The target is a MarR family transcriptional regulator from Sphingomonadaceae. Its site is mostly helical, combining hydrophobic side chains near both ends of the chain with several charged residues and a central loop.

Target sequence: MNGADEQLLTDLFRVITLIRRSFDRAMTEQGASLAQTKILMCIKAQLGTARAADIAEIMNLAPRTVTEALDGLEREGLIQRVPDRDDRRVKRLAITPAGEAAVAVTEPLRLQLGGKLLKALNPSERRHFHAALQKLLQGLDDA

Starting design, a three-helix minibinder of 64 residues: MGYKLERILVALLNNADLSEATIDRMEGWLKEEEDEDDSEDARFYIATFRRGLRRARARARARQ

Folding the sequences together gives this model.
């Protein structure tokens, strides 16, 4: 990897971590948890097929960290662990209606924060950024 | 959008041949965040990236 590409990845890392800090602080100020919201959204996106190990891999977290978070979410009624139809020893994760509501309550704030972030970019820059992200996502989905 | 962007970054951390100097700089920023905010949410998102950096460092050392 050349030096310019390494610098680009360094800048990407910094931007992403600063964005997460900003979202985390704003959501916490409103009494919401970014971590809880992201886990619920991840489970919802898996459409009932995910095991705890799948969530750990997707979110790049240690299994114990994920298990503790999922235990809390289940205790709050935001998810359910459901036995797999074909193998009852396998537990799949399902978001509950309460979990969906918890995610939905944070949506206006998340949209507002995204809008503030994008104000640094003019419309042309936003279009190019969106296009670049789509190419990267397509590459990950094809792999 | 948020978890997709993290997927991209994690994939880059797991696959790119970063120098140890760059990894050290990235770890320094995470440590700075951790020192300023020890909330459960901050620890959660920091853990996401720290795991990727550990993998990147293992690869960097294997190339020596």
């Amino acid at each position: 990897m050349n030096g310019a590409d390494e610098q680009l990845l360094t800048d990407l890392f910094r931007v992403i971590t600063l964005i997460r800090r900003s979202f985390d602080r704003a959501m916490t100020e409103q009494g919401a948890s970014l971590a809880q919201t992201k886990i619920l959204m991840c489970i919802k996106a898996q459409l009932g097929t995910a095991r705890a190990a799948d969530i750990a891999e997707i979110m790049n977290l240690a299994p114990r960290t994920v298990t503790e978070a999922l235990d809390g979410l289940e205790r709050e009624g935001l998810i359910q662990r459901v036995p797999d139809r074909d193998d009852r020893r396998v537990k799949r994760l399902a978001i509950t209606p309460a979990g969906e509501a918890a995610v939905a309550v944070t949506e206006p704030l998340r949209l507002q924060l995204g809008g503030k972030l994008l104000k640094a970019l003019n419309p042309s820059e936003r279009r190019h950024f969106h296009a670049a992200l789509q190419k990267l996502l397509q590459g990950l989905d094809d792999a | 959008m948020g978890y997709k962007l993290e997927r991209i970054l994690v994939a880059l951390l797991n696959n790119a041949d970063l120098s140890e100097a760059t990894i050290d700089r990235m770890e320094g920023w995470l440590k700075e965040e951790e020192d300023e905010d020890d909330s459960e949410d901050a620890r959660f998102y920091i853990a996401t990236f720290r795991r990727g950096l550990r993998r990147a460092r293992a690869r960097a050392r294997a190339r020596q």

All structures and changes in binding described here are computed by a model, not measured. Each variant is compared with the baseline, the best design up to that point.

## Variant 1: position 7

Lysine in place of Arg7, in the binder's first helix, leaves predicted affinity about the same. Both side chains form a salt bridge with target Asp141, suggesting that either positive group serves here. The starting design remains the baseline.

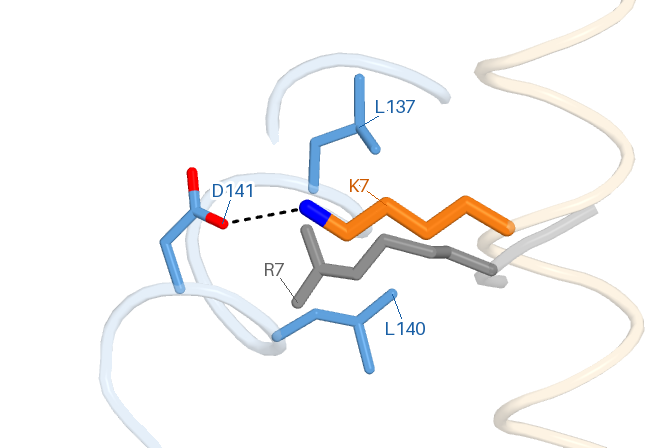
Lysine in place of Arg7 near target Leu137, Leu140 and Asp141, with the old side chain gray, the new one orange and target residues blue. These views use one predicted model apiece and draw its polar contacts as dashes; the discussion ignores those that don't recur across predictions.

## Variant 2: position 19

Leucine in place of Ser19, in the binder's first loop, is predicted to destabilize the complex greatly. Serine hydrogen-bonds to target Glu6 through both backbone and side chain. Leucine lacks the hydroxyl, which may explain the loss, but the variant cannot be placed reliably on the target.

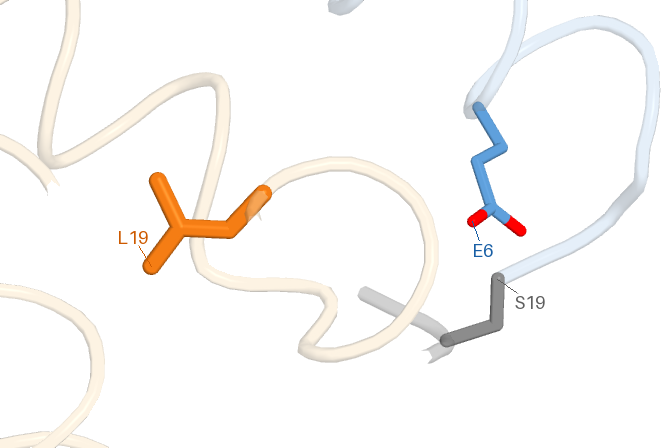
Leucine in place of Ser19 beside target Glu6, with the variant overlaid on the baseline's pose.

## Variant 3: positions 11 and 33

With methionine in place of Ala11 and alanine in place of Glu33, the predicted effect is negative. These binder positions, in the first and second helices, still touch target Leu140 and Arg21, respectively. Removing an acid beside an arginine could be costly, although the swaps are not tested separately.

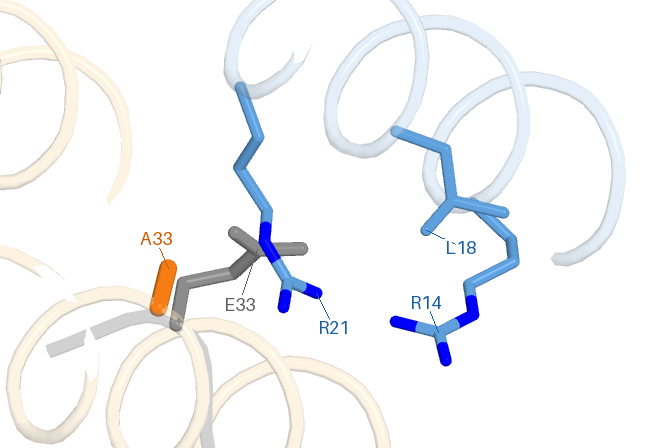
Alanine in place of Glu33, with target Arg14, Leu18 and Arg21.

## Variant 4: position 42

Glycine in place of Ala42, in the binder's third helix, is predicted to be roughly neutral. Alanine only grazes target Asp24, and glycine is similarly marginal beside target Arg20 and Asp24. The methyl group seems to contribute little, and the baseline is unchanged.

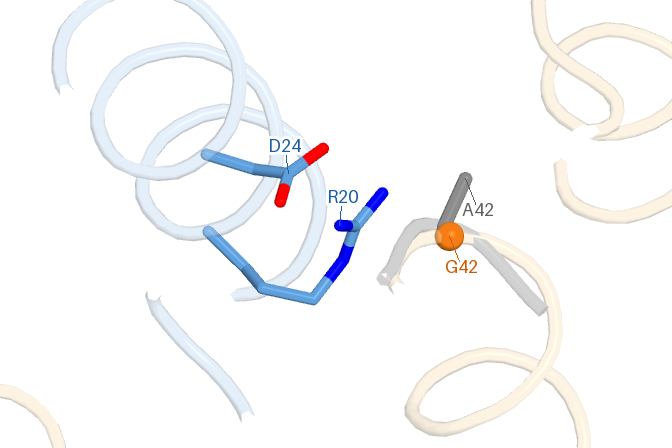
Glycine in place of Ala42, with target Arg20 and Asp24.

## Variant 5: position 4

Isoleucine in place of Lys4, in the binder's first helix, is expected to enhance affinity greatly. Both residues rest against target Leu137, where a branched hydrocarbon plausibly makes a good partner. Neighboring binder Tyr3 also gains contact with target Lys38 and Met41, although salt bridges to target Arg20, Arg21 and Asp141 are lost. This variant becomes the baseline.

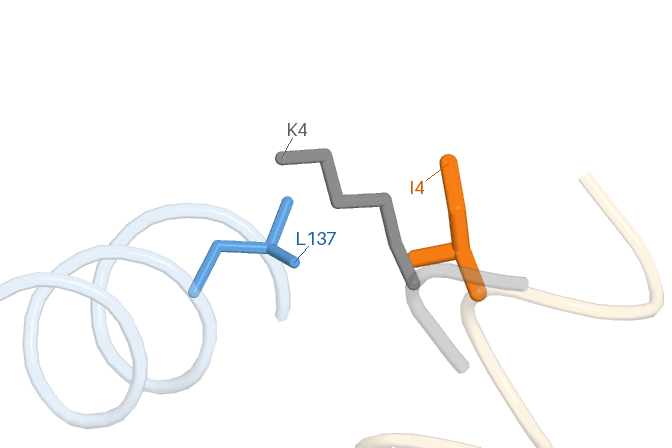
Isoleucine in place of Lys4 beside target Leu137.

## Variant 6: positions 48 and 52

Predicted affinity is lower with isoleucine in place of Thr48 and valine in place of Gly52, both in the binder's third helix. Isoleucine gives up threonine's hydrogen bond to the backbone of target Met59 and leans on target Leu61, while valine presses against target Asn60, which glycine only brushed. This target loop may prefer a polar partner to added bulk.

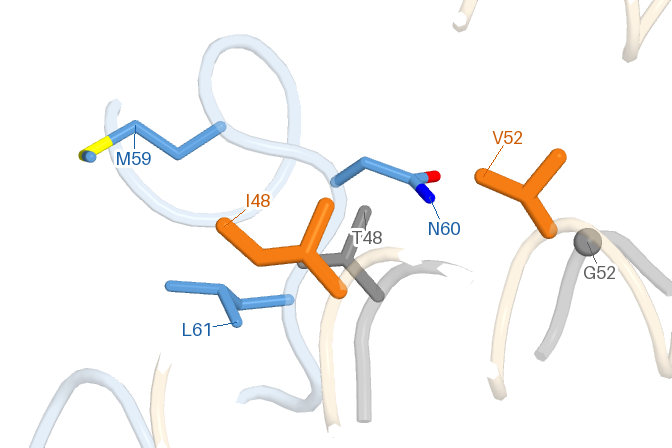
Isoleucine in place of Thr48 and valine in place of Gly52, with target Met59, Asn60 and Leu61.

## Variant 7: positions 8 and 42

Valine in place of Ile8, together with lysine in place of Ala42, has a strongly negative predicted effect. Valine keeps isoleucine's contacts with target Leu136 and Leu137 but offers less hydrophobic surface. Lysine lies against target Asp24, which alanine scarcely reached, without forming a salt bridge. Thinner packing or the larger charged side chain could be responsible.

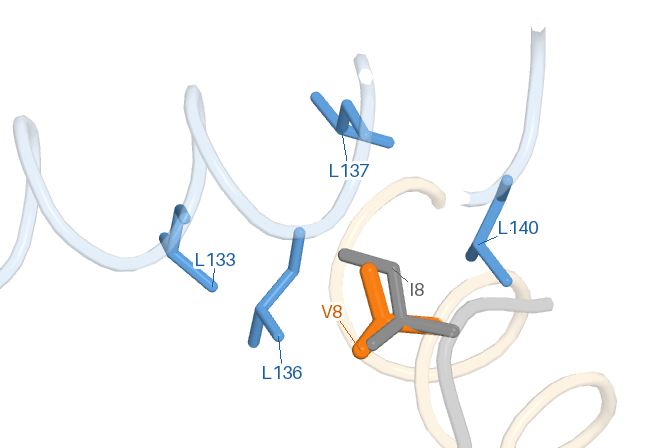
Valine in place of Ile8, with target Leu133, Leu136, Leu137 and Leu140.

## Variant 8: positions 29 and 42

Aspartate in place of Trp29 and glutamate in place of Ala42 are together expected to reduce affinity. The tryptophan, in the binder's second helix, covers target Thr10, Phe13 and Arg14. Aspartate still touches Phe13 and pairs with Arg14 but loses Thr10, while glutamate settles against target Arg20. The new salt bridge may not compensate for a broad aromatic surface.

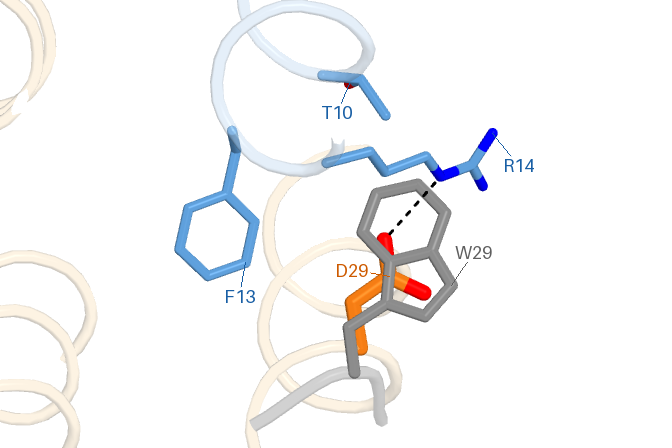
Aspartate in place of Trp29, with target Thr10, Phe13 and Arg14.

## Variant 9: positions 4 and 14

With lysine in place of Ile4 and aspartate in place of Asn14, both in the binder's first helix, predicted affinity is higher. The restored lysine only skims target Leu137, where isoleucine sat closely, and neither residue at position 14 contacts the target consistently. Elsewhere, binder Tyr3 reaches target Ile58, and binder Arg7 regains its salt bridge with target Asp141.

This variant becomes the baseline. It differs from the starting design only by Asp14, which therefore accounts for the predicted gain over that design, though no direct contact explains why.

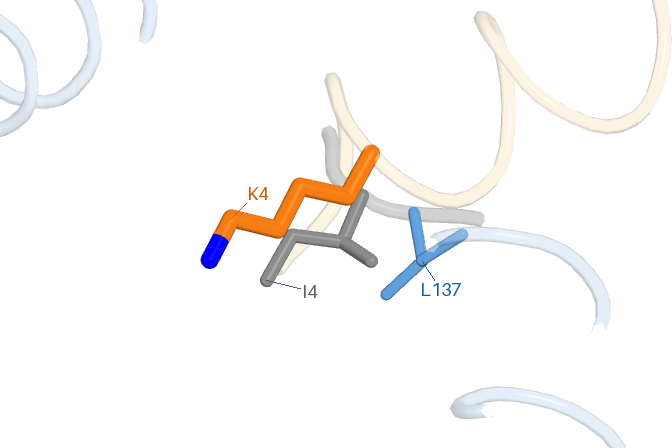
Lysine in place of Ile4 beside target Leu137.

## Variant 10: positions 37 and 52

Serine in place of Asp37, in the binder's second loop, combined with alanine in place of Gly52, is predicted to destabilize the complex severely. Serine removes a like charge near target Asp24, and position 52 has no lasting contact before or after. Neither observation explains the result, although the binder's first helix loses contacts with target Met41, Leu136 and Leu140.

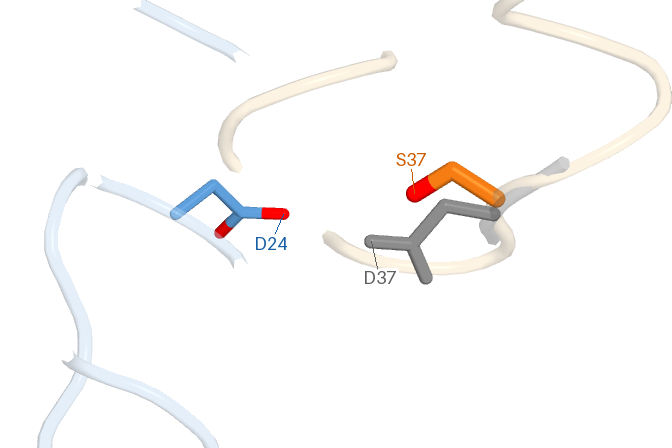
Serine in place of Asp37 beside target Asp24.

## Variant 11: position 7

Leucine in place of binder Arg7 is expected to reduce affinity sharply. Arginine lies along target Ile58 and Leu140 and pairs with target Asp141, whereas leucine retains only Ile58. The position appears to need length and a positive tip, which a short hydrophobic side chain cannot supply.

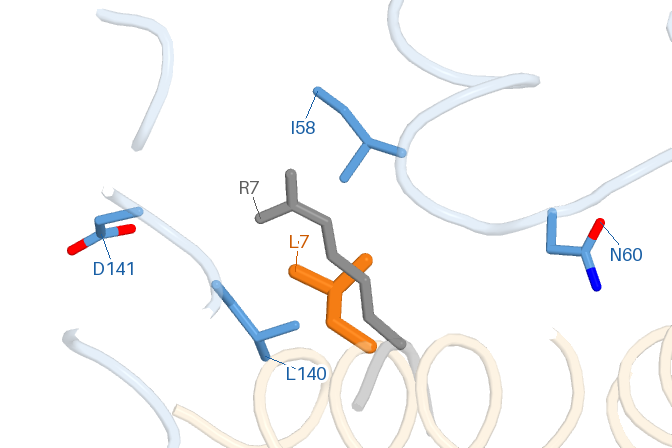
Leucine in place of Arg7, with target Ile58, Asn60, Leu140 and Asp141.

## Variant 12: positions 7 and 8

Predicted affinity is much lower with glutamate in place of Arg7 and leucine in place of Ile8. Glutamate holds none of arginine's contacts, perhaps because target Asp141 repels it. Leucine, branched differently from isoleucine, keeps target Leu136 but loses Leu137. Losing arginine may be enough to explain the drop, so leucine's share is uncertain.

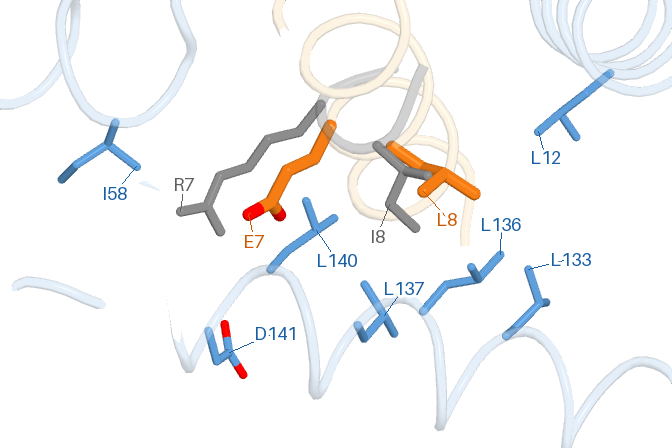
Glutamate in place of Arg7 and leucine in place of Ile8, with target residues including Ile58, Leu136, Leu137, Leu140 and Asp141.

## Variant 13: position 17

For tyrosine in place of Asp17, in the binder's first loop, the predicted effect is negative. Both residues make only glancing contact with target Met1, so the ring gains little packing. The cost may be indirect, since binder Leu13 loses target Phe13 and binder Arg51 loses its hydrogen bond to target Asn60.

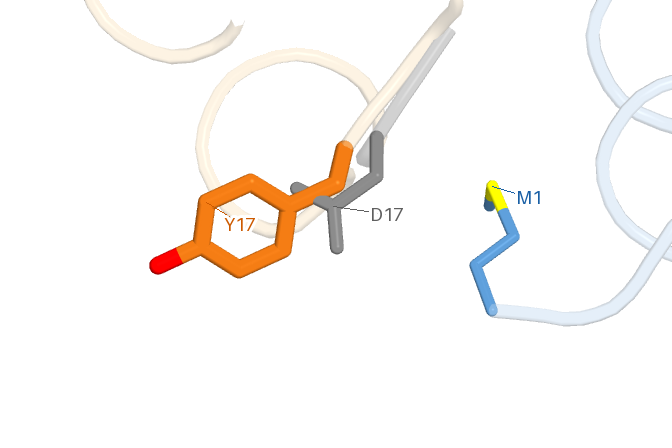
Tyrosine in place of Asp17 beside target Met1.

## Variant 14: positions 16 and 33

Valine in place of Ala16 and aspartate in place of Glu33 are jointly predicted to destabilize the complex greatly. Valine, in the binder's first loop, keeps target Met1 and adds target Leu9. Glutamate lies against target Thr17 and forms salt bridges with target Arg20 and Arg21, while the shorter aspartate pairs with target Arg14 and Arg21. Reach may matter as well as charge, though valine could also contribute.

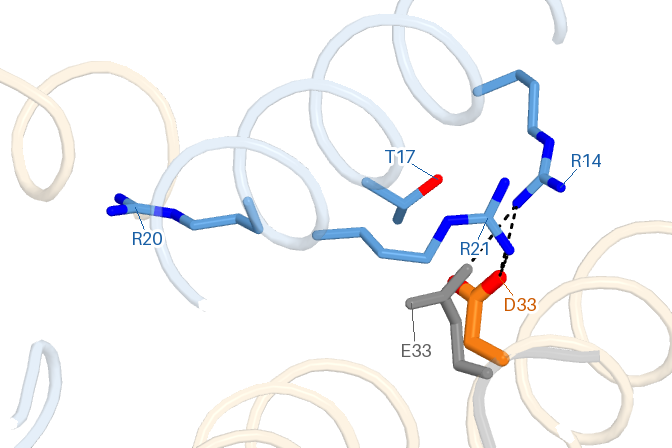
Aspartate in place of Glu33, with target Arg14, Thr17, Arg20 and Arg21.

## Variant 15: position 51

Asparagine in place of Arg51, in the binder's third helix, makes essentially no difference to predicted affinity. Arginine's hydrogen bond to the backbone of target Asn60 disappears with nothing replacing it, suggesting that it is dispensable. The baseline keeps arginine.

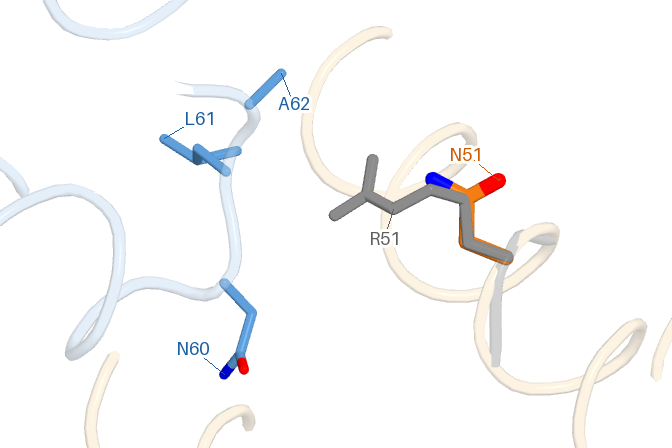
Asparagine in place of Arg51, with target Asn60, Leu61 and Ala62.

## Variant 16: positions 7 and 45

Lysine in place of Arg7, paired with glutamate in place of Tyr45, is expected to reduce affinity. Here lysine forms no salt bridge with target Asp141 and hardly reaches target Ile58 and Leu140. In the binder's third helix, tyrosine contacts target Ile16, Thr17 and Arg20 and hydrogen-bonds to Thr17. Glutamate keeps Arg20 but shifts toward target Leu34, Ala35 and Lys38, forming a salt bridge with the last. Either swap's losses could outweigh these gains.

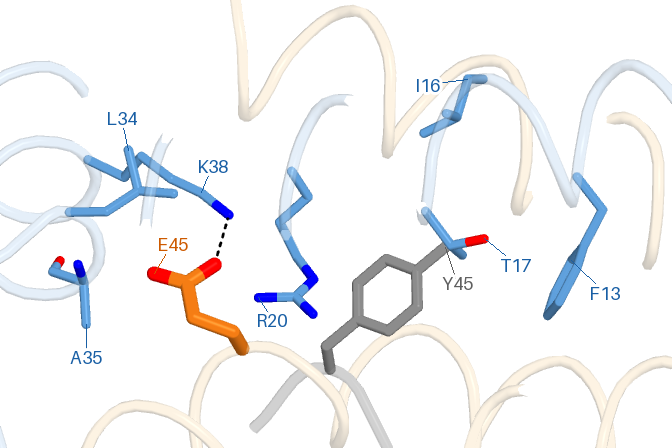
Glutamate in place of Tyr45, with target residues including Ile16, Thr17, Arg20, Ala35 and Lys38.

## Variant 17: positions 3 and 42

With phenylalanine in place of Tyr3 and serine in place of Ala42, the predicted effect is strongly negative. Tyrosine, early in the binder's first helix, nestles against target Met41, Cys42, Ile58 and Met59, whereas phenylalanine retains only Ile58. Serine, like alanine, makes slight contact with target Asp24. The tyrosine hydroxyl may help seat the ring, but that swap is not isolated.

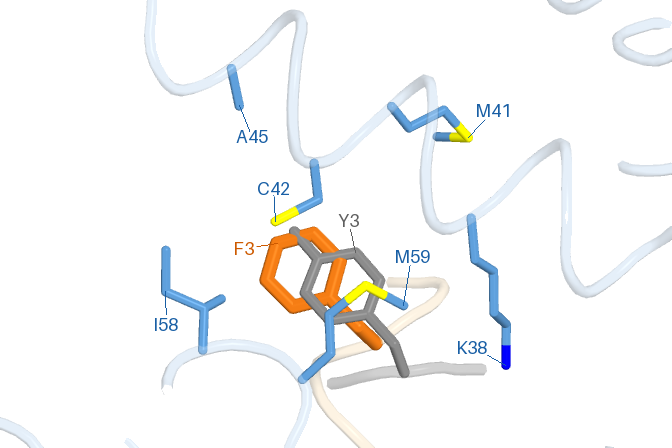
Phenylalanine in place of Tyr3, with target residues including Met41, Cys42, Ile58 and Met59.

## The best design and the target's preferences

Variant 9 is the best overall, with much higher predicted affinity than the starting design and a confidently modelled interface. Its only net swap is aspartate in place of Asn14.

Final sequence: MGYKLERILVALLDNADLSEATIDRMEGWLKEEEDEDDSEDARFYIATFRRGLRRARARARARQ

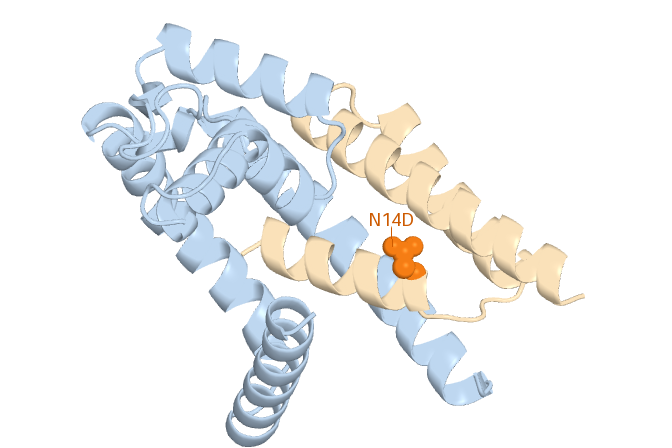
The whole final complex, with the target pale blue, the binder pale orange and the aspartate in place of Asn14 as orange spheres.

The predictions favor a hydrophobic center bordered by well-placed polar groups. In the model, binder Leu5 and Ile8 meet the leucines of the target's last helix, while binder Leu9, Leu13, Met26, Trp29, Leu30 and Phe49 surround target Phe13, though most of these positions are not varied.

The clearest preferences are for a long, positive side chain at binder position 7, facing target Asp141, and a small hydrogen-bonding one at position 19, facing target Glu6. Aspartate is favored at binder position 14 despite having no steady partner, and isoleucine at position 4 is favorable in the starting design but untested alongside Asp14. Paired swaps suggest, less firmly, keeping the binder's aromatic Tyr3, Trp29 and Tyr45, the branched bulk of Ile8, the reach of Glu33 and the hydroxyl of Thr48.

The predictions disfavor leucine or an acid at binder position 7, and bulky replacements at loop positions 17 and 19. They also caution against giving up aromatic packing for a new salt bridge, since both variants making that trade have lower predicted affinity.